# A nanobody against a YchJ-like protein, mutation by mutation

The surface covered by this nanobody combined strands, loops and helices, with aromatic side chains lying beside polar and charged ones. It belongs to a YchJ-like middle NTF2-like domain-containing protein from Chlamydiota, and the sequence may represent just one domain.

Target: MKCLCHSGLPHSECCGPYHARKILPESALQLMRSRYSAYAYKHPEYIIATTHPENPFFSKDSAAWTESILQFCKKTEFRGLKILEFVEGDQEAFVTFLAHIFQNGKDVSFQETSRFIKVGDRWLYHSMQ

Starting nanobody: QVQLVESGGGLVQAGGSLRLSCAASGFTFSDYNVHWYRQAPGKEREWVAAITSIDNITHYADSVKGRFTISRDNAKNTVYLQMNSLKPEDTAVYYCNVVRVSAAMGRDEYWGQGTQVTVSA

Co-folded model of the target and the binder:
Amino acid sequence: MKCLCHSGLPHSECCGPYHARKILPESALQLMRSRYSAYAYKHPEYIIATTHPENPFFSKDSAAWTESILQFCKKTEFRGLKILEFVEGDQEAFVTFLAHIFQNGKDVSFQETSRFIKVGDRWLYHSMQ
Amino acid sequence: QVQLVESGGGLVQAGGSLRLSCAASGFTFSDYNVHWYRQAPGKEREWVAAITSIDNITHYADSVKGRFTISRDNAKNTVYLQMNSLKPEDTAVYYCNVVRVSAAMGRDEYWGQGTQVTVSA
């Protein structure tokens, strides 16, 4: 099965090991791709675990946050992902991407430059720029 | 404060033209997909057209294809709906709607107050 991150690789050779928590993404780019596919595969626990506490949507109410993510996933078609730019430093990185998505039959595709921060061995999604 | 203000509605004879505007303030307009909806009395709100934030891709309802054109000017924070060959069936309140999705799955959505379009036979 091709991975829903649109890498062209089988899921088991791409995002699967990250979603199973067997290994950590080595780069913010791998993290970003794995978060996109986690939404597509409806893995809210992965989204919560990889979000930096300073993110505006970070919530200590894990049950409500989980439900919110699942409702989003149910309403959304994840049709594509294109990486436009990637800049990585030692502790901070930026990924600019185009997400091709539809919600309720409507095109709501977006471009974002996402900021990622490394905490210990883990890249976390921090915020949009 | 976030505002969307529609304008350009009015009374027009069938076959005529109107241009609706939706002026935005209080947010980064260029990041949002824009939709026009309309609602006739006693009917459900109907989607009309959309223009995306990425590459200005346009989408239209079948009932308006070839007659309506959506466009945007990000420098003026404004979206336009050019309505040509108007029919009495186009009579409705027209609403501007903006939507942005982010990687944190936040959905920001705002609606305008609406502008009346009346097409007389």

All structures and outcomes here were computed, and no affinity was measured. Numbering runs sequentially along each chain and follows no antibody scheme. Each trial was built on, and compared with, the best design so far, called the reference.

## Trial 1: N33A

Per the model, binding after N33A moved downward from the reference. In CDR1, N33 had hydrogen-bonded to the backbone of target V108 and S109 and rested against V108. The variant could not be placed reliably, but alanine has no amide, so losing those bonds is a likely cause.

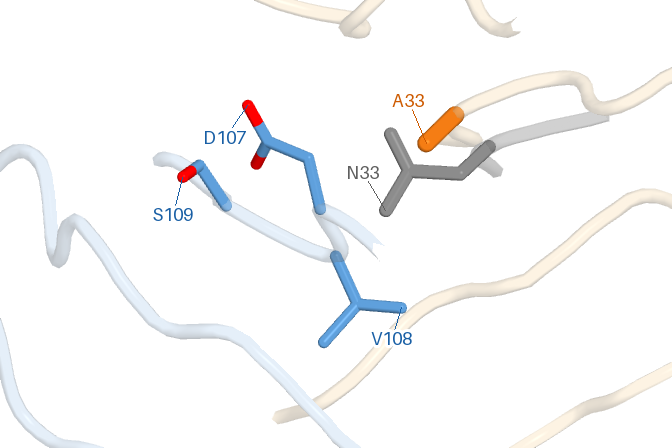
N33A beside target D107, V108 and S109, with the old side chain gray, the new one orange and target residues blue. Throughout, dashed lines are the polar contacts of just the one model drawn; the text goes by what most predictions agree on, which may be fewer bonds.

## Trial 2: V101T + S102N

With V101T + S102N, predicted binding came out much weaker than for the reference, and the pose was uncertain. Binder V101, in CDR3, had nestled among target F72, I101, V108 and F110, while binder S102 only grazed the surface. Threonine's hydroxyl would suit that greasy patch poorly, although asparagine may share the blame.

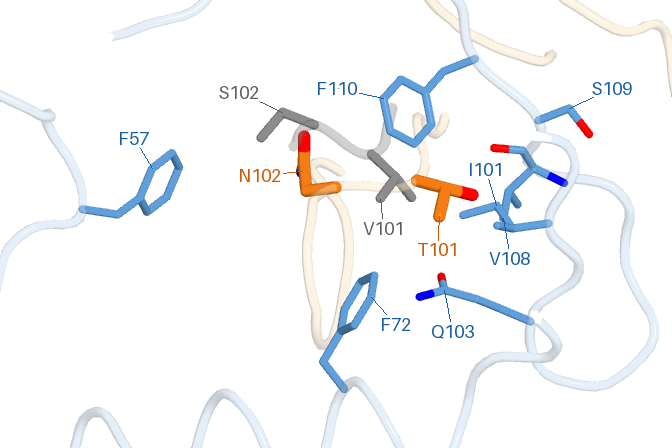
V101T + S102N, overlaid on the reference pose, near target F57, F72, I101, V108 and F110.

## Trial 3: I54W + V101I + S102R

Introducing I54W + V101I + S102R decreased the predicted affinity. In CDR2, I54 had lain against target L98, S109, F110 and Q111. All three replacements were larger, so crowding there or around binder positions 101 and 102 is plausible. No dependable pose emerged, and the effects could not be separated.

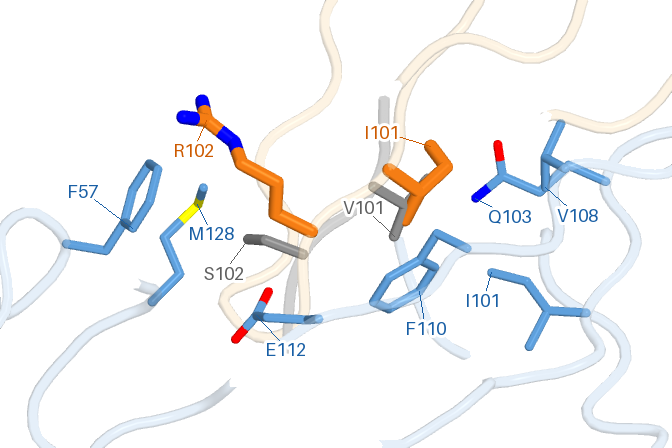
The V101I and S102R mutations near target F57, I101, V108, F110 and E112.

## Trial 4: A104W

Modelled binding strength for the A104W variant was far lower than for the reference. The small CDR3 alanine had touched target F57. Tryptophan may simply have been too bulky for this spot, though there was no trustworthy pose in which to check.

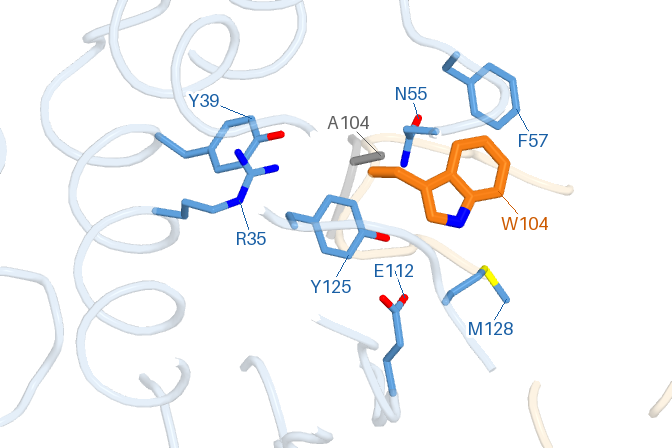
A104W among target Y39, N55, F57, Y125 and M128.

## Trial 5: I54F + R100S

I54F + R100S was flagged by the prediction as probably looser than the reference. The pair put a rigid ring where binder I54 had met target L98 and S109 through Q111, and removed the CDR3 arginine that leaned on target M128. With the pose unresolved, either could have been responsible.

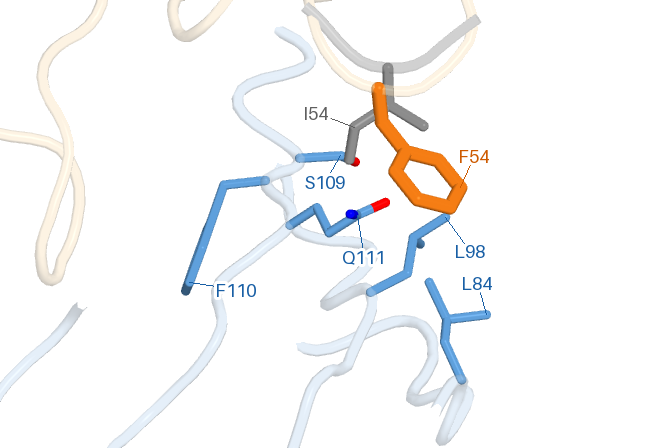
I54F, overlaid on the reference pose, near target L98, S109, F110 and Q111.

## Trial 6: H59P

When the binder carried H59P, its complex was predicted to form much less readily. H59, in CDR2, had both touched and hydrogen-bonded to target D107. Proline cannot donate that bond and may also have distorted the binder's backbone. The model found no convincing placement.

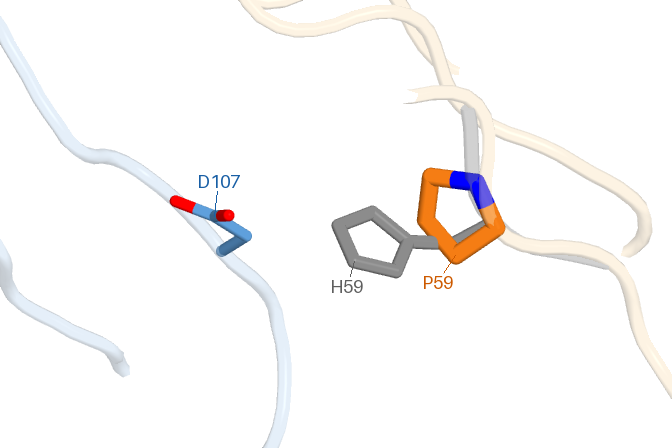
H59P, overlaid on the reference pose, beside target D107.

## Trial 7: R100S

Per the model, binding after R100S alone moved sharply downward, again without a reliable pose. This mutation could therefore account for the loss in trial 5, leaving I54F's own effect unclear. Binder R100's contact with target M128 hardly explains so large a drop; perhaps arginine also supported the shape of CDR3.

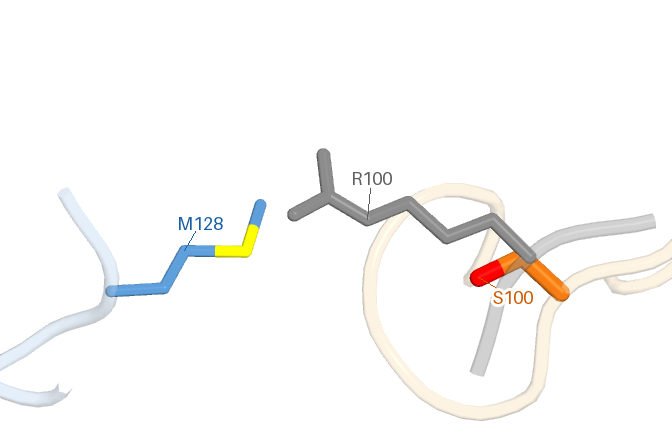
R100S, overlaid on the reference pose, beside target M128.

## Trial 8: G106T

With G106T, predicted binding came out stronger, and this variant became the reference. The CDR3 glycine had only brushed target F57, whereas threonine settled against it. Binder A104 gave up its own F57 contact, and binder M105 reached target F78. A side chain here probably added useful surface and may have stiffened the loop.

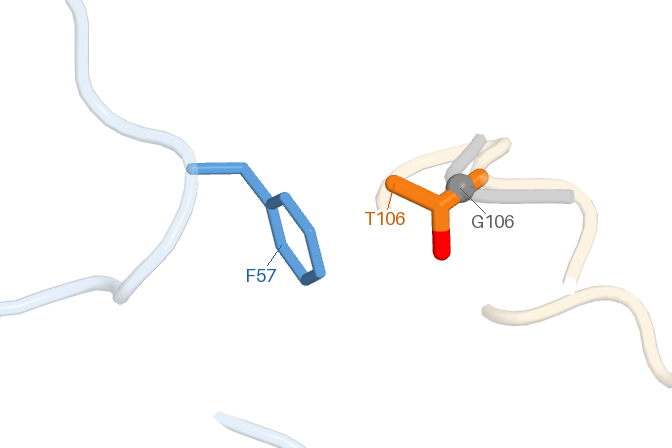
G106T beside target F57.

## Trial 9: T52I + A103F

Introducing T52I + A103F increased the predicted affinity, and both mutations were carried forward. In CDR2, I52 rested on target D107 as threonine had. In CDR3, F103 kept alanine's backbone hydrogen bonds to target Y39 and E112 and its contacts with F97 and Y125, while extending to M32, R35 and Y36.

Binder I54 lost touch with target Q111, and binder M105 with target F78. The new ring filling an aromatic-lined space seems the likelier source of the gain, but neither mutation was tested alone.

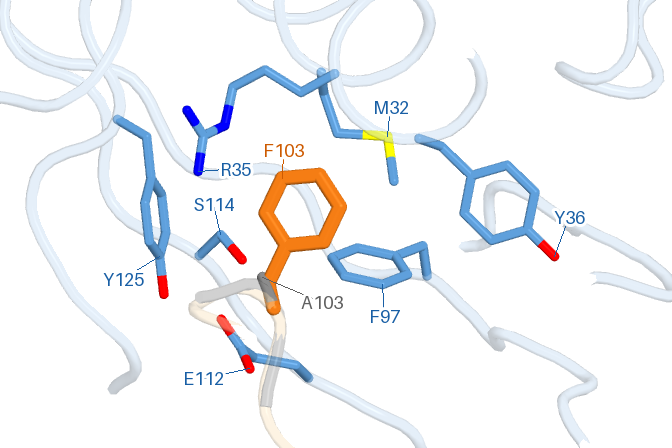
A103F among target M32, R35, Y36, F97 and Y125.

## Trial 10: A104D + M105F + T106F

Modelled binding strength for A104D + M105F + T106F was higher than for the reference, which this variant replaced. Binder A104 had made only glancing contacts. D104 hydrogen-bonded to target N55, Y125 and the M128 backbone, and lay against F57, Y125 and M128. A short carboxylate plausibly suited these polar groups better than the tryptophan of trial 4.

The next two binder positions roughly traded partners. M105 had covered target Y39 and F72, but F105 faced F57 and M128. Binder T106 had touched target F57, but F106 covered Y39, S68, I69 and F72.

Binder S102 also gained a hydrogen bond to target E112, and binder F103 exchanged target M32 and R35 for Y39 and F72. Binder R100 no longer pressed on target M128. The loop apparently rearranged, so the credit belongs to the set.

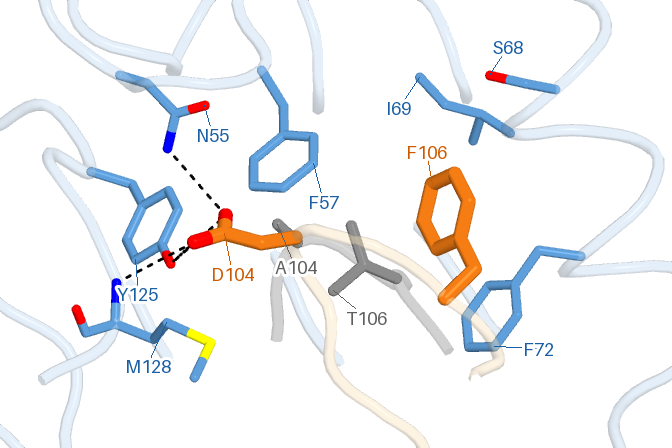
A104D and T106F near target N55, F57, S68, I69, F72, Y125 and M128.

## Trial 11: V101G

V101G was flagged by the prediction as probably far looser than the reference. Valine had fitted against target F72, I101, V108 and F110, while glycine merely skimmed F110. Binder N33 and V99 also lost contact with target V108, and binder H35 lost its hydrogen bond to the target D107 backbone.

A new contact between binder F103 and target A99 did not compensate. This single mutation suggests that valine anchored the neighboring interface as well as its own patch.

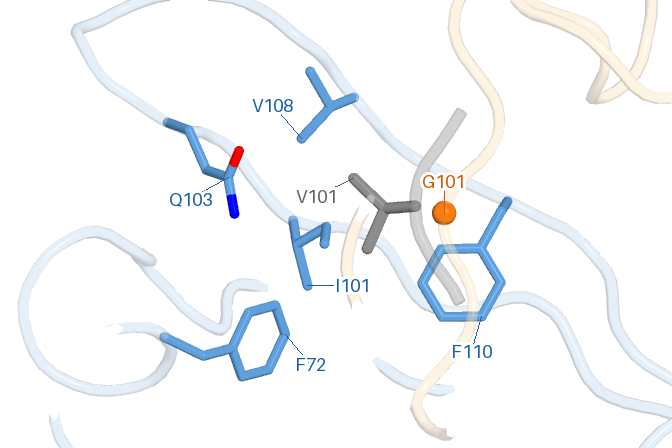
V101G near target F72, I101, V108 and F110.

## Trial 12: D55G + I57T

When the binder carried D55G + I57T, its complex was predicted to form about as readily as before, so the reference stayed. Neither CDR2 position made steady contact with the target before or after, which probably explains the indifference.

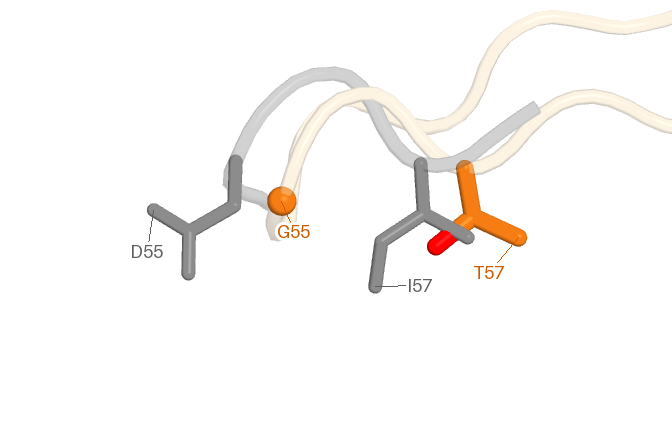
D55G + I57T, with no target residue near enough to be drawn.

## Trial 13: I52F + F105W + R107K

Per the model, binding after I52F + F105W + R107K moved steeply downward. Binder I52 had touched target D107, binder F105 had covered target F57 and M128, and binder R107 had hydrogen-bonded to target Q103. Larger rings might not have fitted, and lysine might have missed arginine's bond. Without a credible pose, the cause remained open.

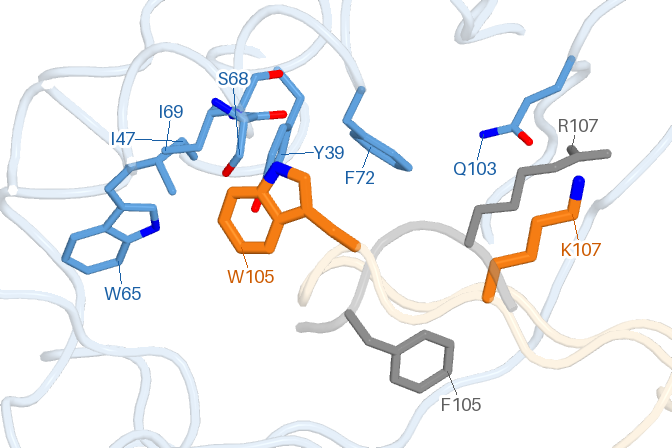
F105W and R107K near target Y39, S68, I69, F72 and Q103.

## Trial 14: I52N + V101Y

With I52N + V101Y, predicted binding came out much weaker than for the reference, despite new hydrogen bonds from binder N52 to target D107 and from binder Y101 to target Q103. Tyrosine still touched target F72, V108 and F110 but lost target I101.

A few contacts appeared elsewhere, while others vanished: binder V99 with target V108, binder F103 with target Y39, and binder S102's bond to target E112. Tyrosine may have pushed CDR3 out of place, although a cost from I52N cannot be excluded.

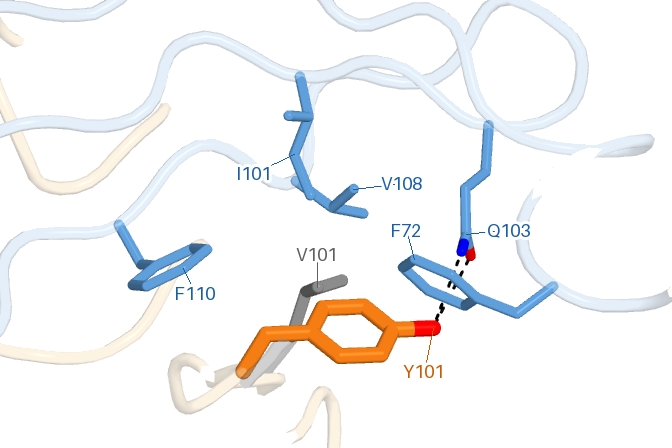
V101Y near target F72, I101, Q103, V108 and F110.

## Trial 15: R100M + D104W + F106S

Introducing R100M + D104W + F106S greatly decreased the predicted affinity and left no reliable pose. Binder R100 had only grazed target M128. However, tryptophan could not reproduce binder D104's hydrogen bonds, and serine could not replace binder F106's coverage of target Y39, S68, I69 and F72. Both are plausible losses, with their shares unknown.

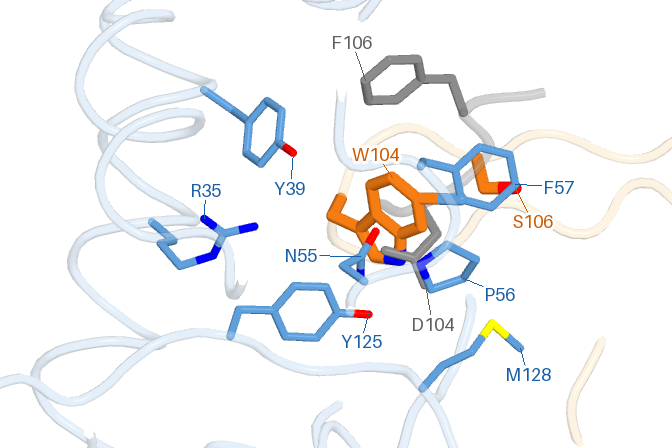
D104W and F106S near target Y39, N55, F57, Y125 and M128.

## The final design and what the target wants

The best design was the one from trial 10, differing from the start by T52I + A103F + A104D + M105F + G106F. It had a confidently modelled interface and was predicted to bind far better than the starting nanobody.

Final nanobody: QVQLVESGGGLVQAGGSLRLSCAASGFTFSDYNVHWYRQAPGKEREWVAAIISIDNITHYADSVKGRFTISRDNAKNTVYLQMNSLKPEDTAVYYCNVVRVSFDFFRDEYWGQGTQVTVSA

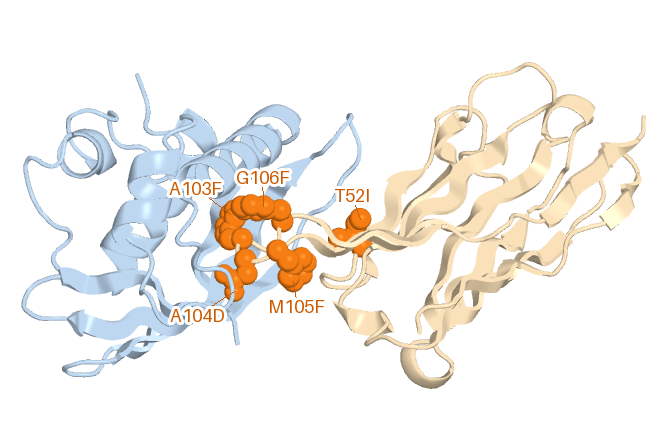
The final complex, with the target pale blue, the binder pale orange and side chains that differ from the start as orange spheres.

The predictions favored a CDR3 that matched the target's aromatic surface. That meant a compact valine at binder 101 and phenylalanines at 103, 105 and 106, with F103 finally surrounded by target Y36, Y39, F72, F78, F97 and F110. Among these rings, they favored a short hydrogen-bond acceptor, binder D104, facing target N55, Y125 and the M128 backbone. The CDR3 rings and aspartate were kept in groups, so their individual worth is uncertain.

Along target D107 to S109, the predictions favored keeping the hydrogen-bonding binder residues N33 and H59. Binder R100 also looked worth keeping, for unclear reasons, while binder 55 and 57 tolerated the one pair of changes tried.

They disfavored glycine at binder 101, tryptophan at 104 and proline at 59, and every combination that replaced V101 also fared worse. Extra hydrogen bonds were no guarantee of better predicted binding when the surrounding fit was disturbed.